# Designing an antibody against a Variovorax cysteine-rich secretory protein

The target is a cysteine-rich secretory protein family protein from Variovorax sp. 770b2.

Target sequence: MAPIAPVAPAAPAVAPATPPATSSTDLPKTAFQQEALDAHNKARAEEGKGLSSLKWSAKLQTDAQAWADQCAFSHQVPAGEGQNLFATSKPTATASEAVHDWMTEKAGYTYGAAGGTCVPGKMCGHYTQVIWQDTTEVGCAVKTCETMKDGISPGTILVCNYSPAGNFIGRPPYRAQ

Starting antibody Fv, numbered sequentially along each chain: VH: QVQLVQSGAEVKKPGSSVKVSCKASGGSLSDFPLSWVRQAPGQGLEWMGWINPGFDKTNYAQKFQGRVIITADESSNTAYMELNSLKSEDTAVYYCAKQTVRLKLHGGQSSSSFLDIWGQGTMVTVSS VL: DIVLTQTPLSLPVSLGDQASISCRSSQSSDLGNGKNKLHWYLQKPGQSPKLLIYKASFRASGVPDRFSGSGSGTDFTLKISRVEAEDLGVYFCSQNVNLNRLTFGAGTKLELK

In silico complex, binder last:
């Protein structure tokens, strides 16, 4: 995933505008959606950095589903949202396996307070989005595809969208404790 | 960790068929595509085709289209490659190999597919 | 299909030599410089092939750092900085036609002089 760089000046976020309150009644509707939320929050807790649990967002799930339904292994996301993709040659995919795969990128990541680094030729942006401290919401979708543009055919694509987006260039995923 | 164990060597007459088995352990056959590759004596490697057992989908190299049948039996965790209308030129070691597909988004350029676990090979000799 | 041309077909060496094996593709790989689609396998005498290098330059697990891969576009190279006896065998390059389908070069036999 390519980082999304904000246009804003380099000044530190003094207090980002508080996003509109998300309804506490916005809950996963399916076992898959519950697993996706749980897998993210397990990963965030295990990071040991005091990261808050994410809340589920029906809007992010809807956005993720709309993209998953296109069966394209590429990013398309509304402004202000982050996105992680996972794909497999299997006719099914679980949220746990997607989050596990994204978290394996931690091994190539080196934290830095002015933005971390990733082993050249590797990808770390899925990991950093999962554990992005300032992200508060997640929604995920899965689609079994007979054909998948820019991916494996047949295969299954799993899409998670995040709000606020993480992975700003020059910023760490979490502040040092 | 996945392991692939193939059936034993076979001697066949021209015009007959051979069916080589490939049993997976340490993982489910339905979780990955499986390729078949052959190697004639003293020659290089020749990809024959693959199966994605989870989708029950196959794809064959053009050279083998119409002569090769690749199947999988998920209950026994075993794949099969059948080659029909054998000729002496089909004398070869036949390998099954697990295909690892890495789908990493970076404009599609970081995705890759390679054969990381190979069976021990099955010698098929076609002679009169 | 893509045709992979390996040179040389036979490479006689002494132990401790540097060795260099070339693989040229008939087509540049699609959406980039081809690195993601080009892999190297080693088949030691009497053994099945084993993955050696994937994505042109990444060593598979357990592969010593004397092996290195490089190249882009249509031209790729495998180098061995100091050949050891366990390195003898046939080296194959391979390229994805797509993520399901593979093709192989003819092989380069690394053998003692």
């Amino acid at each position: 995933m390519a980082p999304i760089a904000p246009v804003a000046p380099a000044a530190p976020a003094v207090a980002p505008a508080t996003p509109p309150a998300t309804s506490s009644t916005d809950l996963p509707k399916t076992a898959f959606q519950q697993e996706a939320l749980d897998a993210h929050n397990k990963a965030r807790a295990e990071e040991g950095k005091g990261l808050s649990s994410l809340k589920w967002s029906a809007k992010l799930q809807t956005d993720a589903q709309a993209w998953a339904d296109q069966c394209a292994f590429s990013h398309q996301v509304p402004a202000g949202e982050g996105q992680n993709l996972f794909a497999t040659s299997k006719p099914t995919a679980t949220a746990s396996e997607a989050v596990h795969d994204w978290m394996t990128e931690k091994a190539g990541y080196t934290y830095g307070a002015a933005g971390g680094t990733c082993v050249p030729g590797k990808m770390c942006g899925h990991y950093t989005q999962v554990i992005w401290q300032d992200t508060t919401e997640v929604g995920c979708a899965v689609k079994t595809c007979e054909t998948m543009k820019d991916g494996i055919s047949p295969g299954t694509i799993l899409v998670c969208n995040y709000s606020p987006a993480g992975n700003f260039i020059g910023r760490p995923p979490y502040r040092a404790q | 960790q996945v392991q692939l164990v193939q059936s034993g060597a076979e001697v066949k007459k021209p015009g007959s068929s051979v069916k080589v088995s490939c049993k997976a352990s340490g993982g489910s056959l339905s979780d990955f595509p499986l390729s078949w590759v052959r190697q004639a004596p003293g020659q290089g490697l020749e990809w024959m085709g693959w199966i994605n057992p989870g989708f029950d989908k196959t794809n064959y190299a053009q050279k083998f289209q119409g002569r090769v049948i690749i199947t999988a039996d998920e209950s026994s965790n075993t794949a099969y490659m059948e080659l029909n209308s054998l000729k002496s030129e089909d004398t070869a070691v036949y390998y099954c190999a697990k295909q690892t597909v890495r789908l990493k988004l970076h404009g599609g350029q970081s995705s890759s597919s390679f054969l990381d676990i190979w069976g021990q090979g099955t010698m098929v000799t076609v002679s009169s | 299909d893509i045709v992979l041309t390996q040179t040389p077909l036979s490479l006689p060496v002494s132990l401790g030599d540097q060795a260099s094996i070339s693989c040229r593709s008939s087509q540049s790989s699609d959406l980039g410089n081809g690195k993601n689609k080009l892999h190297w396998y080693l088949q030691k005498p009497g053994q099945s092939p084993k993955l050696l290098i994937y994505k042109a330059s990444f060593r598979a697990s357990g592969v010593p750092d004397r092996f290195s891969g490089s190249g882009s576009g249509t031209d790729f190279t495998l180098k061995i900085s100091r050949v050891e006896a366990e390195d003898l065998g046939v080296y194959f390059c391979s390229q994805n036609v797509n993520l399901n389908r593979l093709t192989f070069g003819a092989g380069t036999k690394l053998e003692l002089k």

All structures and binding outcomes here are computed predictions, not measurements.

## Variant 1

Q: Light-chain F58, in CDR-L2, rests against target G121 and K122. If the binder carried F58D, would its predicted binding get stronger?

A: No, it would stay about the same, so the starting design remains the running best. The aspartate only grazes K122, and heavy-chain K57 loses its packing against target P154. The aromatic ring appears dispensable.

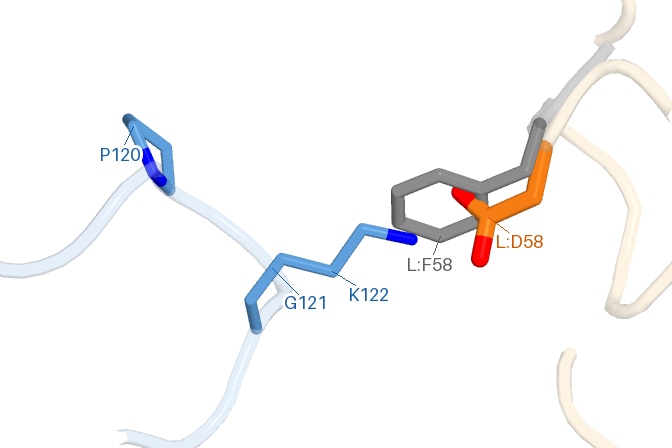
Light-chain F58D near target P120, G121 and K122, with the old side chain gray, the new one orange and target residues blue. Throughout, dashed lines are the polar contacts of just the one model drawn; only those that persist from model to model count as bonds in the text.

## Variant 2

Q: Heavy-chain F32, in CDR-H1, just brushes target S89. Would F32L hurt how this binder sticks to the target?

A: Yes, it is predicted to hurt badly, and it is dropped. The variant has no reliably modelled binding position. So faint a contact cannot explain the loss, but the ring may support the loop from within.

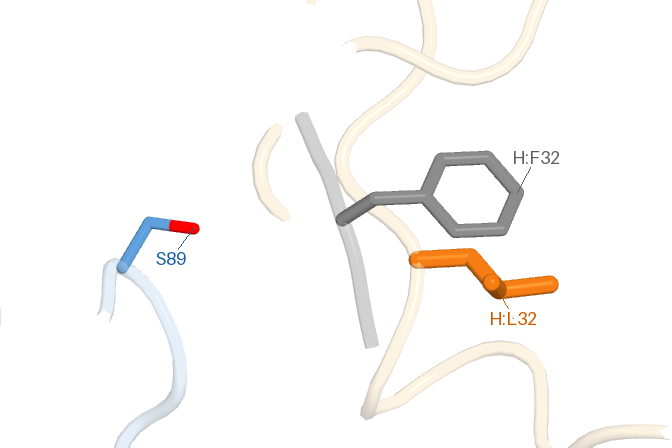
Heavy-chain F32L beside target S89.

## Variant 3

Q: Heavy-chain Q99 and H106, both in CDR-H3, make no lasting contact with the target. Does Q99R + H106Q disrupt the binder's association?

A: No, association is predicted to improve, and this becomes the running best. R99 only skims target I152, while Q106 packs against target M123 and hydrogen-bonds to the backbone of target A5, C124 and G125.

Heavy-chain R102 gains packing on target F86 and a salt bridge to target D101, whose backbone now bonds to heavy-chain K104. Packing is lost between heavy-chain L103 and target A87, and between light-chain F58 and target K122. Glutamine's flexible amide plausibly suits the exposed backbone, but neither mutation is tested alone.

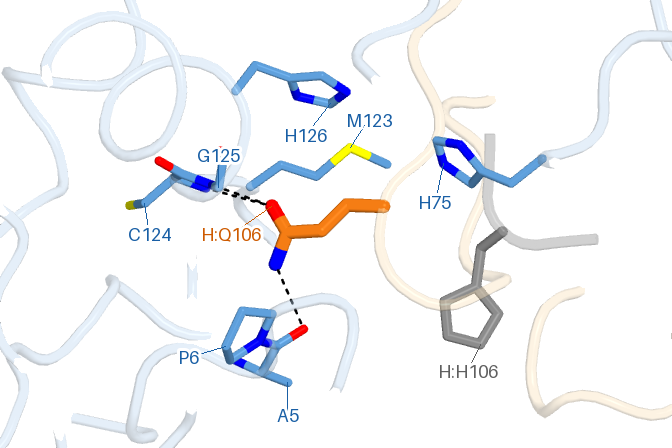
Heavy-chain H106Q, with the old binder laid onto the new pose, among target A5, H75, M123, C124, G125 and H126.

## Variant 4

Q: Heavy-chain S30, in CDR-H1, lightly touches target K90. Does S30H hurt the binder's binding?

A: Yes, predicted binding falls sharply, and the mutation is discarded. The histidine makes only a glancing contact with target P91. The contacts do not account for the drop, though a bulkier residue might disturb the loop.

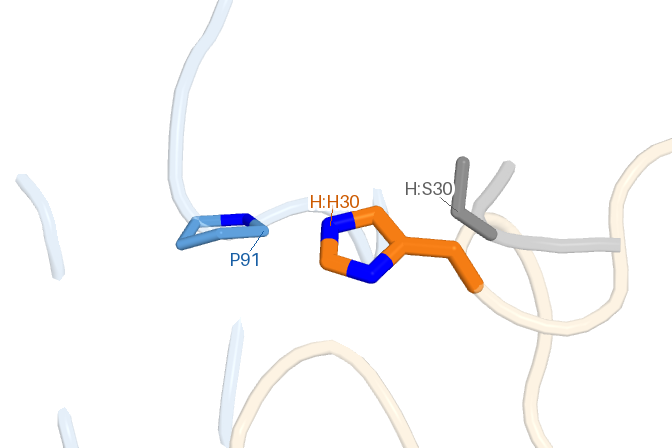
Heavy-chain S30H beside target P91.

## Variant 5

Q: Light-chain N98, in CDR-L3, has no consistent target contact. Assuming the N98E variant were built, would it beat the running best at binding?

A: Probably not; it is predicted to fall far short, and N98 stays. The modelled complex is too uncertain to read contacts from, so any effect of the added charge on the loop is conjecture.

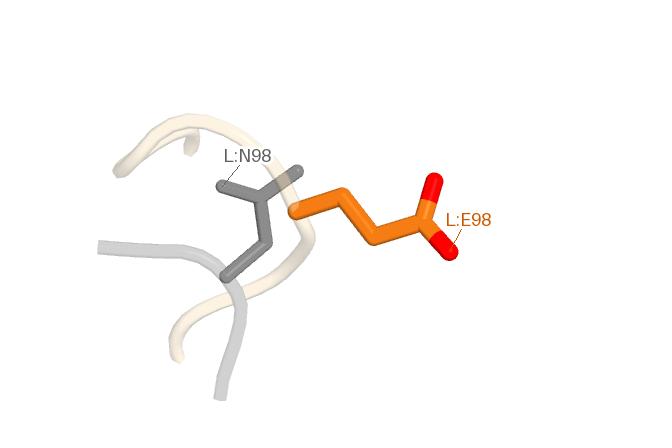
Light-chain N98E, laid onto the earlier design's pose, with no target residue close enough to draw.

## Variant 6

Q: Heavy-chain L103, in CDR-H3, nestles against target F73, G151 and I152, and its backbone hydrogen-bonds to that of target A87. With L103G, would binding get stronger?

A: No, it is predicted to weaken greatly, so leucine is kept. No dependable binding arrangement emerges. Glycine probably leaves a hydrophobic patch uncovered and may also loosen the loop.

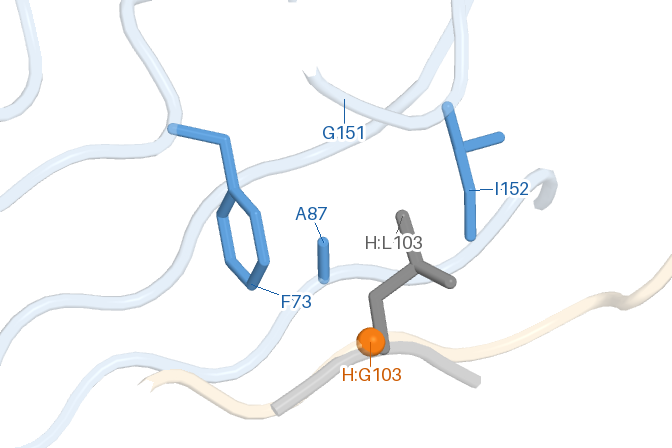
Heavy-chain L103G among target F73, A87, G151 and I152.

## Variant 7

Q: Heavy-chain S110, in CDR-H3, grazes target F73 and M123. Light-chain N100, in CDR-L3, lies against target S153 and bonds to its backbone. Would heavy-chain S110T + light-chain N100I hurt how the binder sticks?

A: No, the prediction shows no real effect, and the running best stands. T110 has no stable contact, while I100 packs against target I152. Heavy-chain W50 also reaches I152, and heavy-chain L103 trades its backbone bond with target A87 for packing on A87 and T88. Heavy-chain R102 loses its hold on target F86 and D101. The new packing may simply offset these losses.

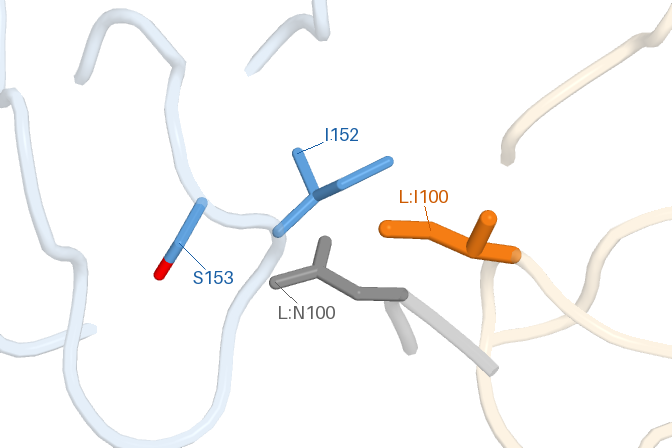
Light-chain N100I beside target I152 and S153.

## Variant 8

Q: Heavy-chain V101, in CDR-H3, leans on target S89. Does V101D disrupt association with the target?

A: No, predicted association is promoted, making this the running best. Through its backbone, heavy-chain D101 hydrogen-bonds to target T88 and to the backbone of target S89, while light-chain L99 loses packing on target G151. Since the new bonds use the main chain, aspartate may help by settling the loop against this strand end.

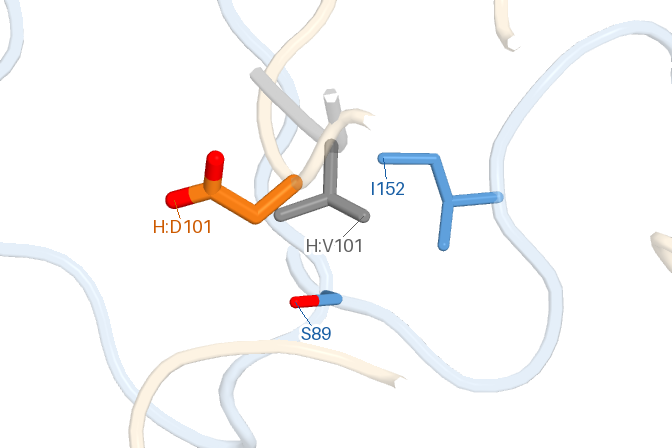
Heavy-chain V101D near target S89 and I152.

## Variant 9

Q: With heavy-chain D101 in place, heavy-chain L103 still packs against target F73, G151 and I152 and pairs backbones with target A87. Does L103G hurt binding in this setting?

A: Yes, the predicted loss is large, and the mutation is rejected. Glycine keeps the backbone bond to A87 but none of the packing, and heavy-chain D101 loses its bond to target T88. Backbone pairing apparently cannot replace the hydrophobic side chain.

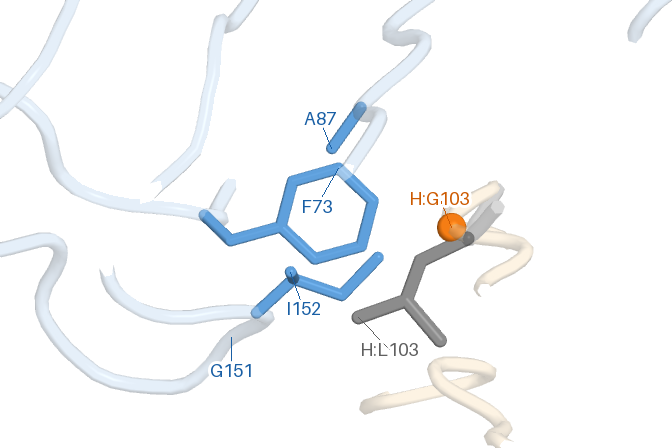
Heavy-chain L103G with target F73, A87, G151 and I152.

## Variant 10

Q: Heavy-chain P33, in CDR-H1, sits against target S89. Heavy-chain R102, in CDR-H3, packs on target F86 and forms a salt bridge with target D101. Would a P33I + R102I variant beat the running best?

A: Probably not; its predicted binding falls short, and neither mutation is kept. I33 still touches S89, and I102 packs against target F86 and D101, but the salt bridge is gone. Heavy-chain K104 also loses its bond to the backbone of target D101. The missing charge is a plausible cause, though P33I may contribute.

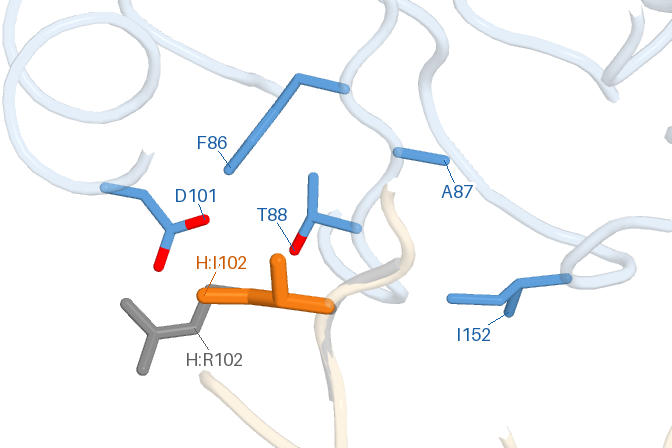
Heavy-chain R102I near target F86, A87, T88, D101 and I152.

## Variant 11

Q: Light-chain N98 still makes no regular contact with the target. If the present running best carried N98E, would its binding get stronger?

A: No, it is predicted to weaken, so N98 stays. Glutamate finds no steady partner either, although heavy-chain D31 gains a backbone hydrogen bond to target S89. The contacts leave the loss unexplained, but both tests suggest that this position matters indirectly.

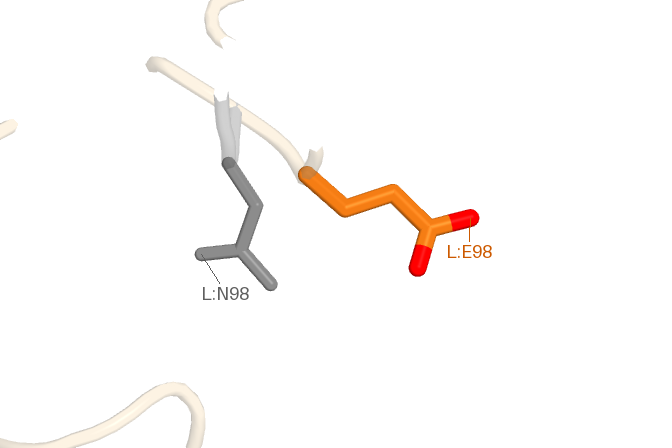
Light-chain N98E, with no target residue near enough to show.

## Variant 12

Q: Heavy-chain G54, in CDR-H2, brushes target P91, and heavy-chain R102 engages target F86 and D101. Would G54M + R102L hurt how the binder sticks?

A: Yes, it is predicted to hurt severely, and both are dropped. The binder's placement becomes unreliable. Methionine could strain a turn that needs glycine, and leucine cannot form a salt bridge, but their effects cannot be separated.

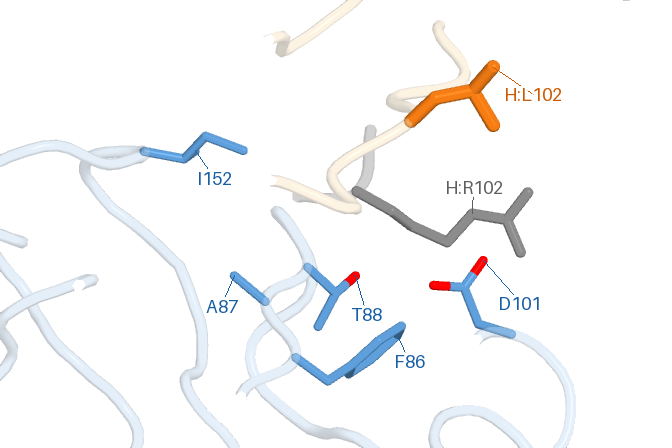
Heavy-chain R102L near target F86, A87, T88, D101 and I152.

## Variant 13

Q: Heavy-chain R102 lies on target F86 and pairs its charge with target D101. Does R102I on its own disrupt association?

A: Yes, predicted association weakens, and arginine is retained. The binder shifts, leaving I102 without a lasting contact. Heavy-chain D101 and L103 lose their backbone bonds to target T88, S89 and A87. New packing of heavy-chain L103 on target A87, and of light-chain F58 and L99 on target K122 and I152 respectively, does not compensate.

Arginine's length and charge probably suit this site better than a branched hydrocarbon. R102I could thus account for the loss in variant 10, leaving the effect of P33I unknown.

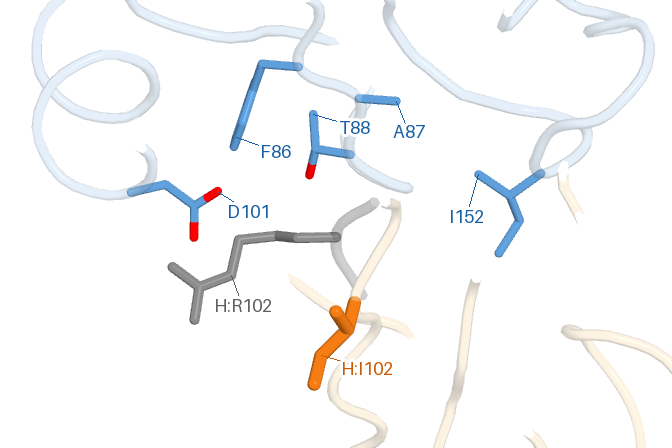
Heavy-chain R102I with target F86, A87, T88, D101 and I152.

## Variant 14

Q: Heavy-chain S112, in CDR-H3, has no persistent target contact. Does S112G hurt binding?

A: No, it is predicted to help, and this becomes the running best. Glycine also stays clear of the target, while heavy-chain D31 gains a backbone hydrogen bond to target S89. That bond appears in variant 11 too, so it is an incomplete explanation. Glycine may let the long loop adopt a more favorable shape.

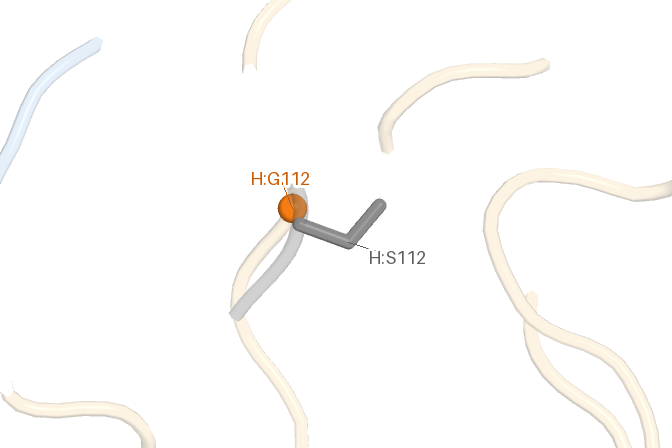
Heavy-chain S112G, with no target residue close enough to draw.

## Variant 15

Q: The backbone of heavy-chain D101 hydrogen-bonds to target T88 and S89. Assuming heavy-chain D101Y were built, would it beat the running best?

A: Probably not; it is expected to fall far short, so aspartate stays. Tyrosine keeps the bond to S89 but loses the one to T88. Its large ring may fit poorly in a space that accepts valine and favors aspartate.

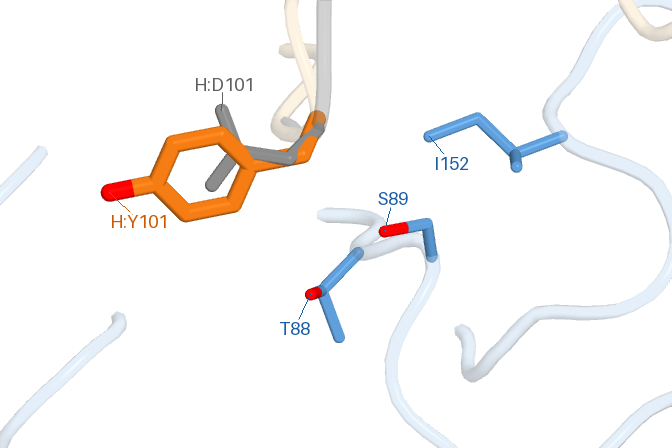
Heavy-chain D101Y near target T88, S89 and I152.

## Variant 16

Q: Heavy-chain Q109, in CDR-H3, skims target M123, and light-chain F58 rests on target G121. With heavy-chain Q109A + light-chain F58V, would binding get stronger?

A: No, predicted binding stays about level, and the running best is unchanged. The smaller residues keep those same contacts, though heavy-chain L105 loses a backbone hydrogen bond to target H75. Both positions seem peripheral, in agreement with variant 1 for F58.

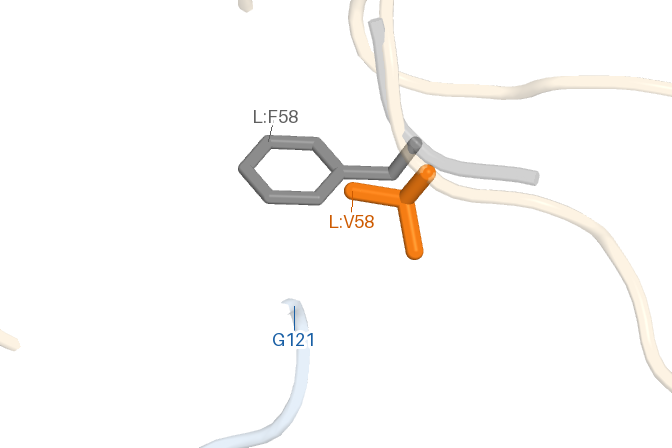
Light-chain F58V beside target G121.

## What this target wants from a binder

The best design is variant 14, carrying heavy-chain Q99R + V101D + H106Q + S112G, and its predicted binding is far better than that of the starting design.

Final sequence: VH: QVQLVQSGAEVKKPGSSVKVSCKASGGSLSDFPLSWVRQAPGQGLEWMGWINPGFDKTNYAQKFQGRVIITADESSNTAYMELNSLKSEDTAVYYCAKRTDRLKLQGGQSSGSFLDIWGQGTMVTVSS VL: DIVLTQTPLSLPVSLGDQASISCRSSQSSDLGNGKNKLHWYLQKPGQSPKLLIYKASFRASGVPDRFSGSGSGTDFTLKISRVEAEDLGVYFCSQNVNLNRLTFGAGTKLELK

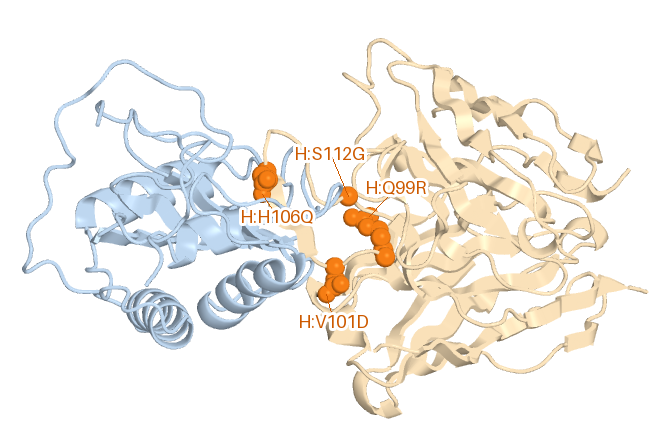
The whole final complex, with the target pale blue, the binder pale orange and side chains that differ from the start as orange spheres.

The predictions favor an interface led by CDR-H3. Heavy-chain D101 and L103 align their backbones with target A87 to S89, with aspartate preferred at 101 and a hydrophobic side chain at 103 to cover target F73, G151 and I152. Arginine is favored at heavy-chain 102, although the final model shows only its packing on target F86. Heavy-chain Q106 offers an amide to the backbone of target C124 and G125, and glycine is preferred at heavy-chain 112.

Other modelled anchors are never mutated, so their requirements are inferred. Positively charged heavy-chain K104 meets target D101 and E105, and heavy-chain K57 meets target E146. Hydrophobic heavy-chain L105 packs against target F73 to H75 and L85, while aromatic heavy-chain F55 spans target S89 to P91, T144, P154 and G155.

Light-chain 58 appears tolerant. The predictions argue against heavy-chain L103G, D101Y and R102I, and also against heavy-chain S30H, heavy-chain F32L and light-chain N98E, even though those last positions have little or no contact with the target.